Binder design against a Sphingomonas hemerythrin domain protein

The target is a hemerythrin domain-containing protein from an unclassified Sphingomonas, possibly just one domain of it.

Target sequence: MSHHSLERLIGDHRRIVALATALADAAVDPHQRPHQLRDAVDGLLEAVIPHLANGDRDIYPRLLACNDDPDARAAHDAIRRFEGAAVDWLGYGAHWHEEAIMRDRAGFAEATAQLIDQLHARMRSENELLYPLALQASAIRLRA

The starting design is a 71-residue minibinder: SPAYRKLLAELRELRAETRRRAEAIRAAGGSPAAKEALKKEVAKAYIDLQKKYPGQPSNIKTFLSILRLIE

Computed backbone of the complex, before any changes:
Amino acid sequence: MSHHSLERLIGDHRRIVALATALADAAVDPHQRPHQLRDAVDGLLEAVIPHLANGDRDIYPRLLACNDDPDARAAHDAIRRFEGAAVDWLGYGAHWHEEAIMRDRAGFAEATAQLIDQLHARMRSENELLYPLALQASAIRLRA
Amino acid sequence: SPAYRKLLAELRELRAETRRRAEAIRAAGGSPAAKEALKKEVAKAYIDLQKKYPGQPSNIKTFLSILRLIE
Repeated sequence: MSHHSLERLIGDHRRIVALATALADAAVDPHQRPHQLRDAVDGLLEAVIPHLANGDRDIYPRLLACNDDPDARAAHDAIRRFEGAAVDWLGYGAHWHEEAIMRDRAGFAEATAQLIDQLHARMRSENELLYPLALQASAIRLRA
Repeated sequence: SPAYRKLLAELRELRAETRRRAEAIRAAGGSPAAKEALKKEVAKAYIDLQKKYPGQPSNIKTFLSILRLIE
């Protein structure tokens, strides 16, 4: 709990958005070479997987322990929707090695767009509800 | 958009009220418990504003800046 602050979580989101935007653009650019695409995937995975794992391990269980109002119920529903995201990103990283991208560029672009859309949905919910609620519940602190 | 302008106006009011209450807490001795209670009230107010103006930018940085007034 003391290891996660609202300041750091917002910083994570900014970094992830920048990397995800760059990857999404690169994935549909025919001039991007497969190794450049894989490098972009690696950069995004390095940011996303720890962020999702930290939320799932250290923040969301405390929100799930909250009860008795509509905000807690909305948080439970959102957390349930995000279940498995870290596993999905790990599977994505394991599948889309450089040669796989080369062999199926269109499938790569589609898988990338789908995961990035899901990631944006999670980060929006975190910004609008889950992180303010976590602060209210003392599950995170303002600063590190 | 008109909805976003209203959201920003309400966030400005939340900031002003939070500043006033934080200053009162500090003048009364800076109780950590009073500061924590105010942070929780601000978080609730922010969540309510997000629900009142759906589909607008989340303003999480504004929320952070308001909370820092309490420190």

The site combines helical target residues, including L6, E7, I10, R14 and a stretch from R124 to Q136, with loop residues D69, D71, S138, L142 and R143. The binder faces it mainly with helices 2 and 3. Nothing here is measured: all structures and effects on binding are computed. Each step alters the working design, the best so far, and is compared with it.

Step 1. E to P at position 71 makes predicted affinity fall sharply. The binder's terminal glutamate lies against target L142 and forms a salt bridge with R143. Proline removes the side-chain charge and constrains the backbone; either may matter, but the variant has no reliable pose to examine.

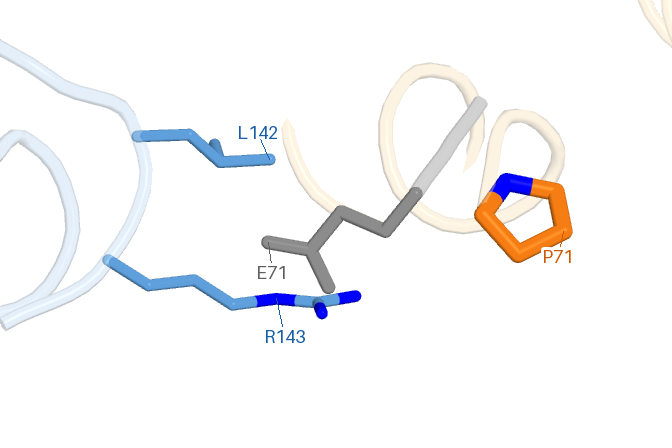
E to P at position 71 beside target L142 and R143, with the old side chain gray, the new one orange and target residues blue. In every panel, a dashed line is a polar contact in that particular model; the description keeps to bonds found in a majority of the models.

Step 2. A to K at position 43, K to E at position 51 and E to D at position 71 together leave the binder much less likely to bind, by the model. No dependable pose emerges. The substitutions enlarge a residue touching target Q136, reverse the charge facing target D71 and shorten the partner of target R143. Their effects cannot be separated.

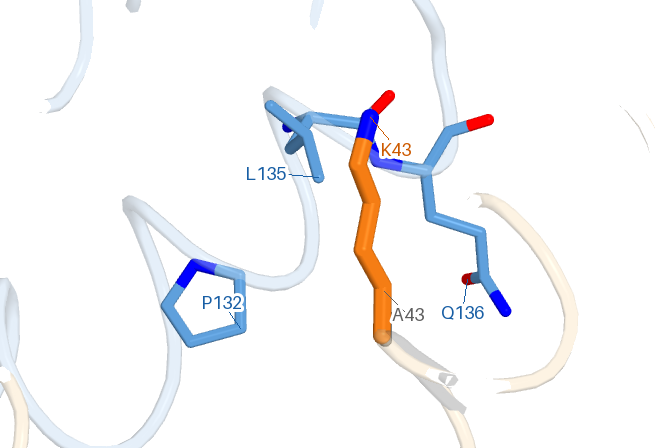
A to K at position 43, overlaid on the earlier pose, with target P132, L135 and Q136.

Step 3. With K to G at position 51, predicted affinity is far lower, and the binder's placement becomes uncertain. Glycine cannot replace the lysine's salt bridge to target D71, and its flexibility may also weaken helix 2.

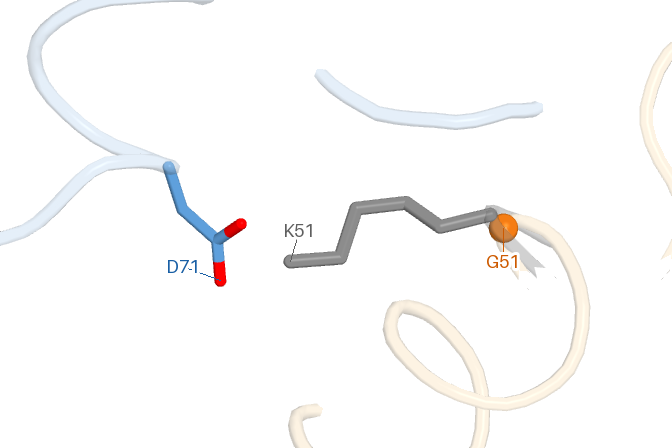
K to G at position 51, overlaid on the earlier pose, with target D71.

Step 4. I to K at position 47 raises predicted affinity greatly, and this becomes the working design. Isoleucine touches target P132 and L133. Lysine keeps both, reaches L129, forms salt bridges with D69 and D71, and hydrogen-bonds to Q136. Its hydrocarbon stem and charged tip seem well matched to a greasy patch bordered by acids. Nearby, binder K40 trades a backbone hydrogen bond with target Q136 for a hydrogen bond with S138, binder A43 meets target P132, and binder K44 loses its bridge to target D71.

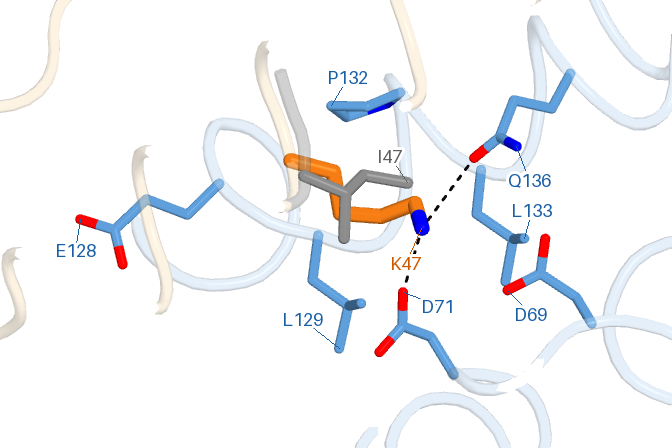
I to K at position 47, with target D69, D71, L129, P132, L133 and Q136.

Step 5. F to M at position 63 leaves predicted affinity about level and is not kept. Methionine preserves the contacts with target L6 and P132 and adds L135, while binder Y46 gains a hydrogen bond to the backbone of target N127. The extra contacts bring no evident benefit, and either hydrophobic side chain appears to serve.

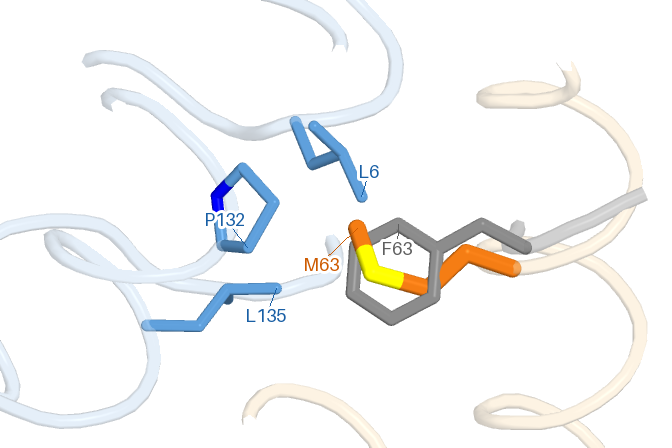
F to M at position 63, with target L6, P132 and L135.

Step 6. Q to M at position 50 is superior by the score and joins the working design. Both residues rest against target E128, so the contacts do not explain the gain. Methionine may be easier to bury than a polar amide.

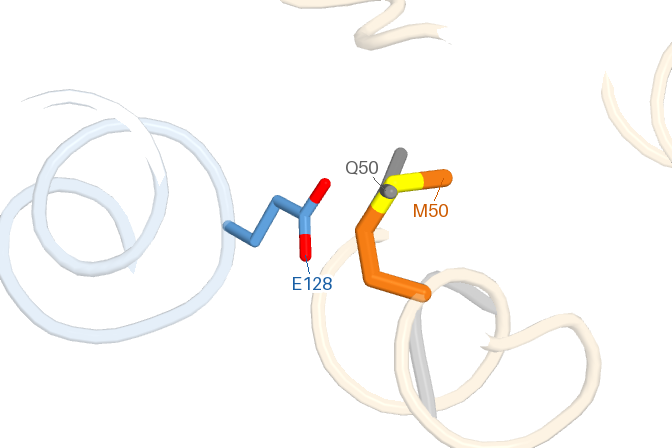
Q to M at position 50, with target E128.

Step 7. After P to E at position 32, predicted affinity is essentially unchanged, and proline stays. Neither residue makes a lasting contact with the target from this part of helix 2.

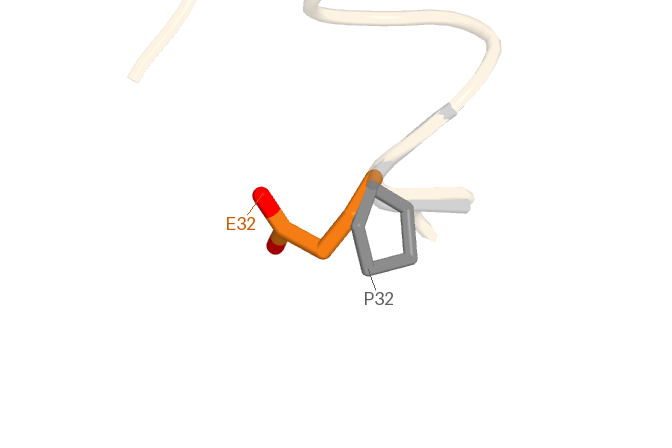
P to E at position 32, with no target residue close enough to draw.

Step 8. I to N at position 60 makes little difference to predicted affinity and is set aside. Asparagine still touches target I10 and N127 and adds a hydrogen bond to the latter, perhaps just offsetting the loss of hydrophobic surface.

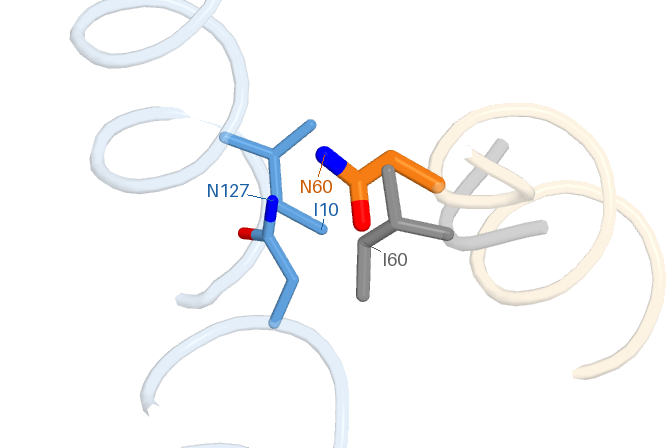
I to N at position 60, with target I10 and N127.

Step 9. K to N at position 47, M to K at position 50 and K to R at position 51 give a variant far inferior by the score. Asparagine retains target P132 and Q136 but loses both salt bridges and the packing against L129 and L133. The new lysine hydrogen-bonds to the backbone of target E128, while arginine keeps the bridge to D71 and touches P70. Given step 4, position 47 is the likeliest cause, though it is not isolated here.

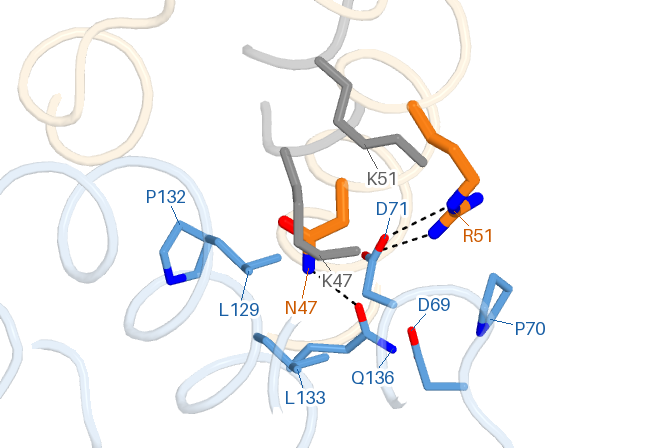
K to N at position 47 and K to R at position 51, with target D69, P70, D71, P132 and Q136.

Step 10. Predicted affinity falls steeply with E to P at position 36, K to Y at position 47 and K to E at position 61. Position 36 gives up only a glancing contact with target S138. Tyrosine touches target L129 and L133 and hydrogen-bonds to D71, but loses both salt bridges and the contacts with P132 and Q136. Glutamate 61 gains a bridge to target R14, which plausibly cannot make up for the losses at 47 or any strain from proline in helix 2.

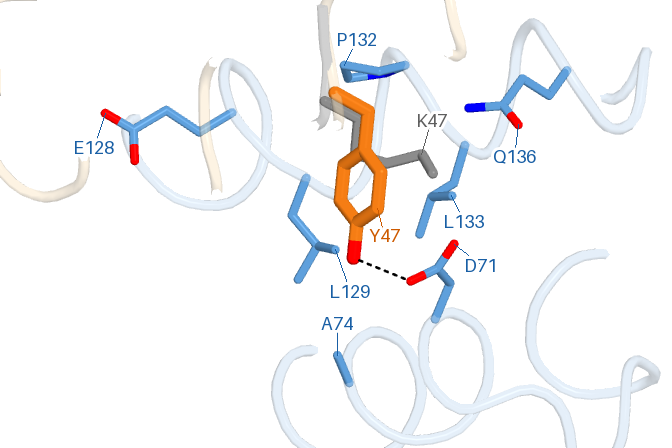
K to Y at position 47, with target D71, L129, P132, L133 and Q136.

Step 11. L to P at position 67 makes the binder far less likely to bind, by the model, and no trustworthy pose remains. Leucine sits against target L142. Proline probably sacrifices that hydrophobic contact and distorts helix 3, since it lacks the backbone hydrogen bond donor a helix uses.

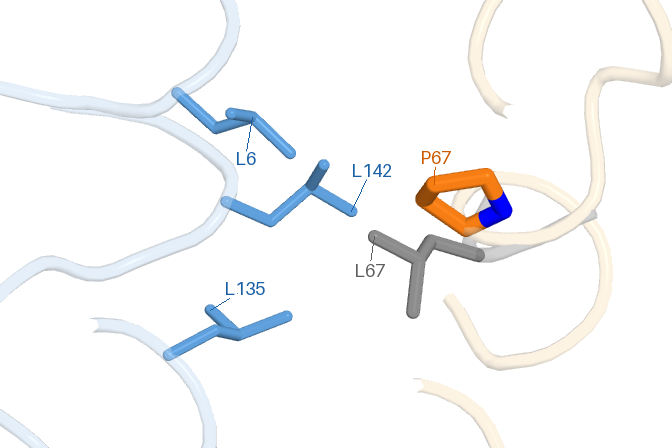
L to P at position 67, overlaid on the earlier pose, with target L6, L135 and L142.

Step 12. With A to L at position 43, I to F at position 60 and R to Q at position 68, predicted affinity is much lower. The model cannot place this variant with confidence. Larger side chains may crowd target P132 and L135 at position 43, or I10 and N127 at position 60, and glutamine cannot keep arginine's salt bridge to target E7. Any of these could contribute.

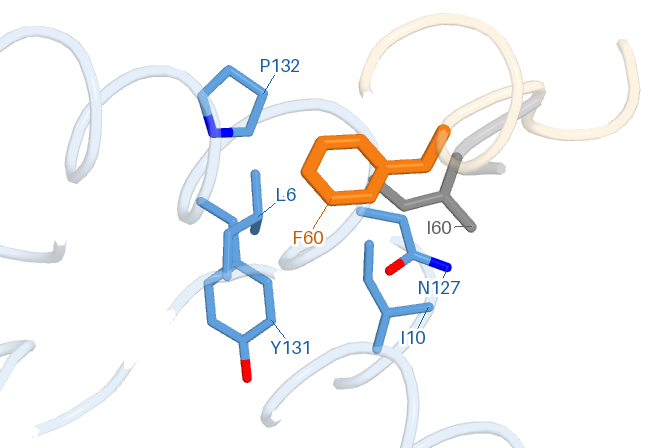
I to F at position 60, with target L6, I10, N127, Y131 and P132.

Step 13. K to R at position 40 lowers predicted affinity. Arginine keeps the charge and the contact with target Q136 but loses the hydrogen bond to S138, suggesting that lysine's particular reach and tip geometry matter.

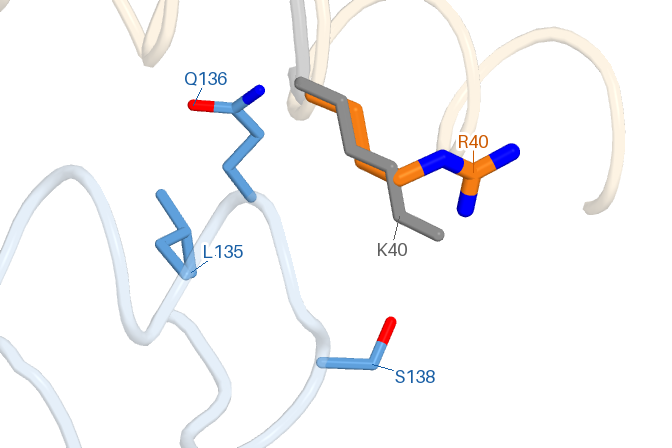
K to R at position 40, with target L135, Q136 and S138.

Step 14. A to E at position 43 is far inferior by the score, with no settled pose. Alanine fits against target P132 and L135, a nonpolar surface ill suited to a carboxylate. This isolated substitution, alongside the less conclusive lysine and leucine variants, suggests that there is little room here.

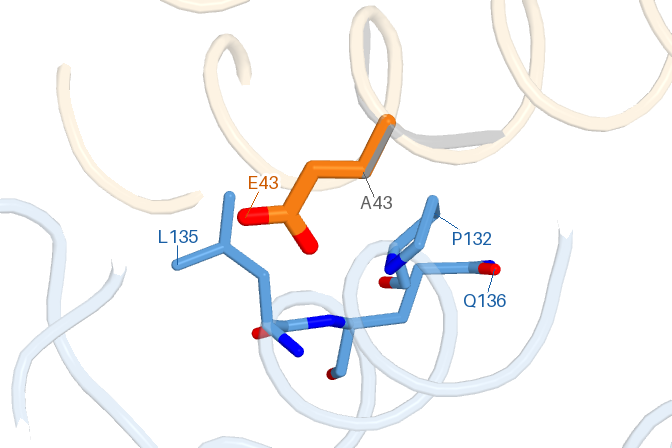
A to E at position 43, overlaid on the earlier pose, with target P132, L135 and Q136.

Step 15. D to P at position 48 leaves predicted affinity roughly where it is and is not adopted. Proline removes a negative charge near target D71, and binder A43 and K44 come against target Q136. Relief of repulsion may balance the cost of proline within helix 2.

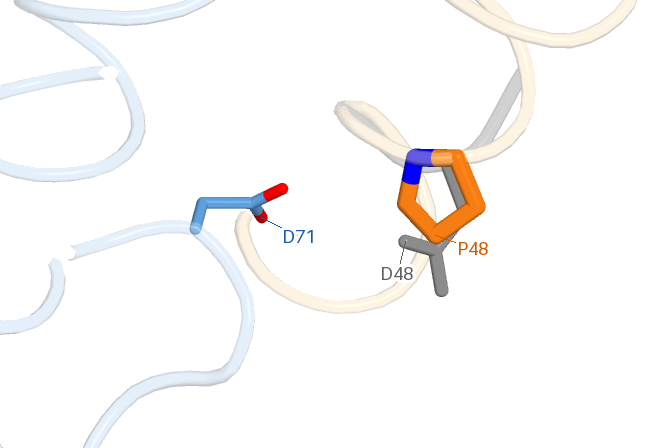
D to P at position 48, with target D71.

Step 16. S to N at position 58 is about equal by the score, so serine remains. Either side chain only grazes target N127 from this binder loop.

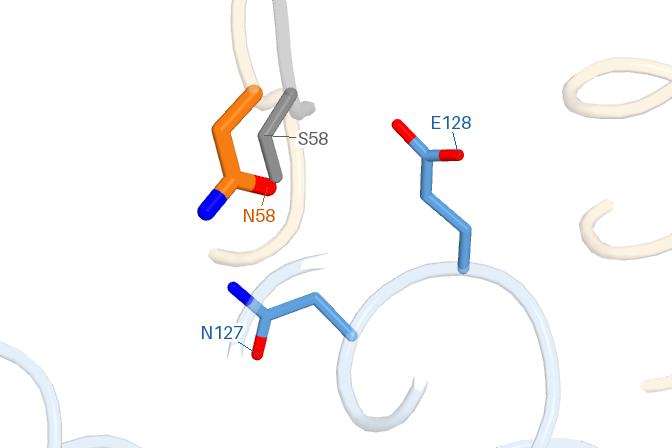
S to N at position 58, with target N127 and E128.

Step 17. Predicted affinity rises with K to R at position 44, K to D at position 61 and S to E at position 65, and all three enter the working design. Arginine packs against target Q136, which lysine only brushes. Aspartate turns a like-charge encounter with target R14 into a salt bridge, while position 65 stays clear of the target. The charge reversal is an appealing explanation, but it is never tested alone, and a similar bridge does not rescue step 10.

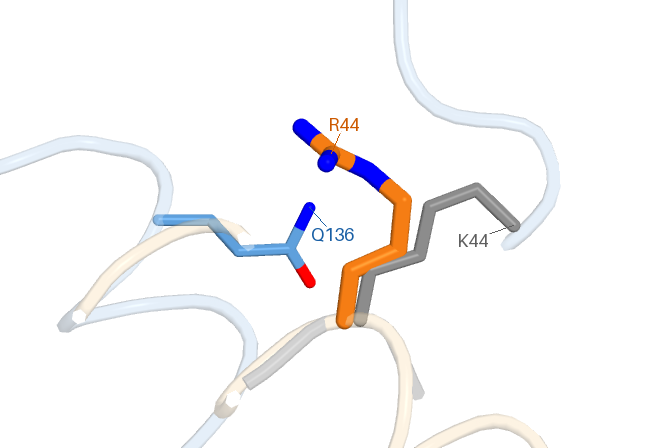
K to R at position 44, with target Q136.

Step 18. K to P at position 40, G to P at position 55 and L to A at position 64 leave the binder less likely to bind, by the model. Proline 40 loses the hydrogen bond to target S138, as arginine does in step 13. Position 55 loses a faint contact with target R124, and alanine barely reaches target L6 and I10, where leucine packs. Binder S58 gains a hydrogen bond to target N127, but the losses appear to outweigh it.

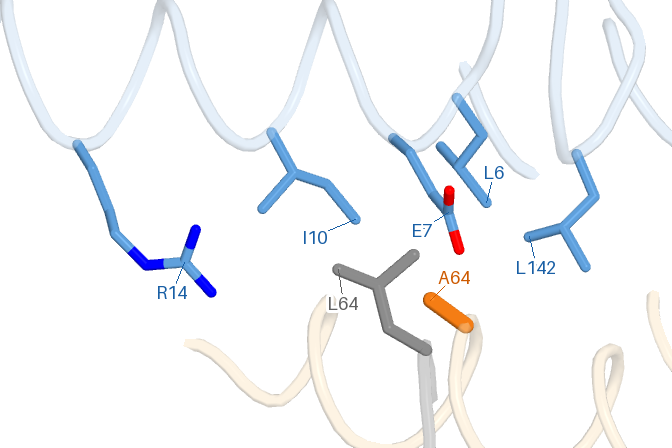
L to A at position 64, with target L6, E7, I10, R14 and L142.

The best design is the one from step 17, carrying R44, K47, M50, D61 and E65. Its predicted affinity is far higher than that of the start, and its modelled interface is confident.

Final sequence: SPAYRKLLAELRELRAETRRRAEAIRAAGGSPAAKEALKKEVARAYKDLMKKYPGQPSNIDTFLEILRLIE

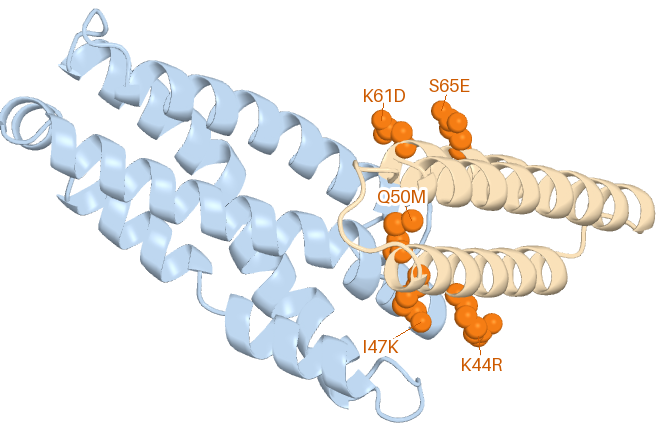
The final complex, with the target pale blue, the binder pale orange and side chains that differ from the start as orange spheres.

On binder helix 2, the predictions most clearly favor lysine at 47, lying across target L129, P132 and L133 with its charge reaching D69 and D71. They also favor a positive residue at 51 for target D71, lysine at 40 for S138, a small alanine at 43 against P132 and L135, and methionine at 50 beside E128. Arginine at 44 has support only in combination.

On helix 3, they favor hydrophobic side chains at 63, 64 and 67 against target L6, I10, P132, L135 and L142. An acid at 61 facing target R14 and arginine at 68 facing E7 suit the flanking charges, though neither is tested alone. Terminal E71 is worth retaining, although in the final model it rests on target L142 without the bridge to R143. Positions 32, 48, 58, 60 and 63 tolerate the single substitutions tried. The predictions argue against bulk or charge at 43, losing the positive charge at 47 or 51, arginine at 40, and proline at 67 or 71.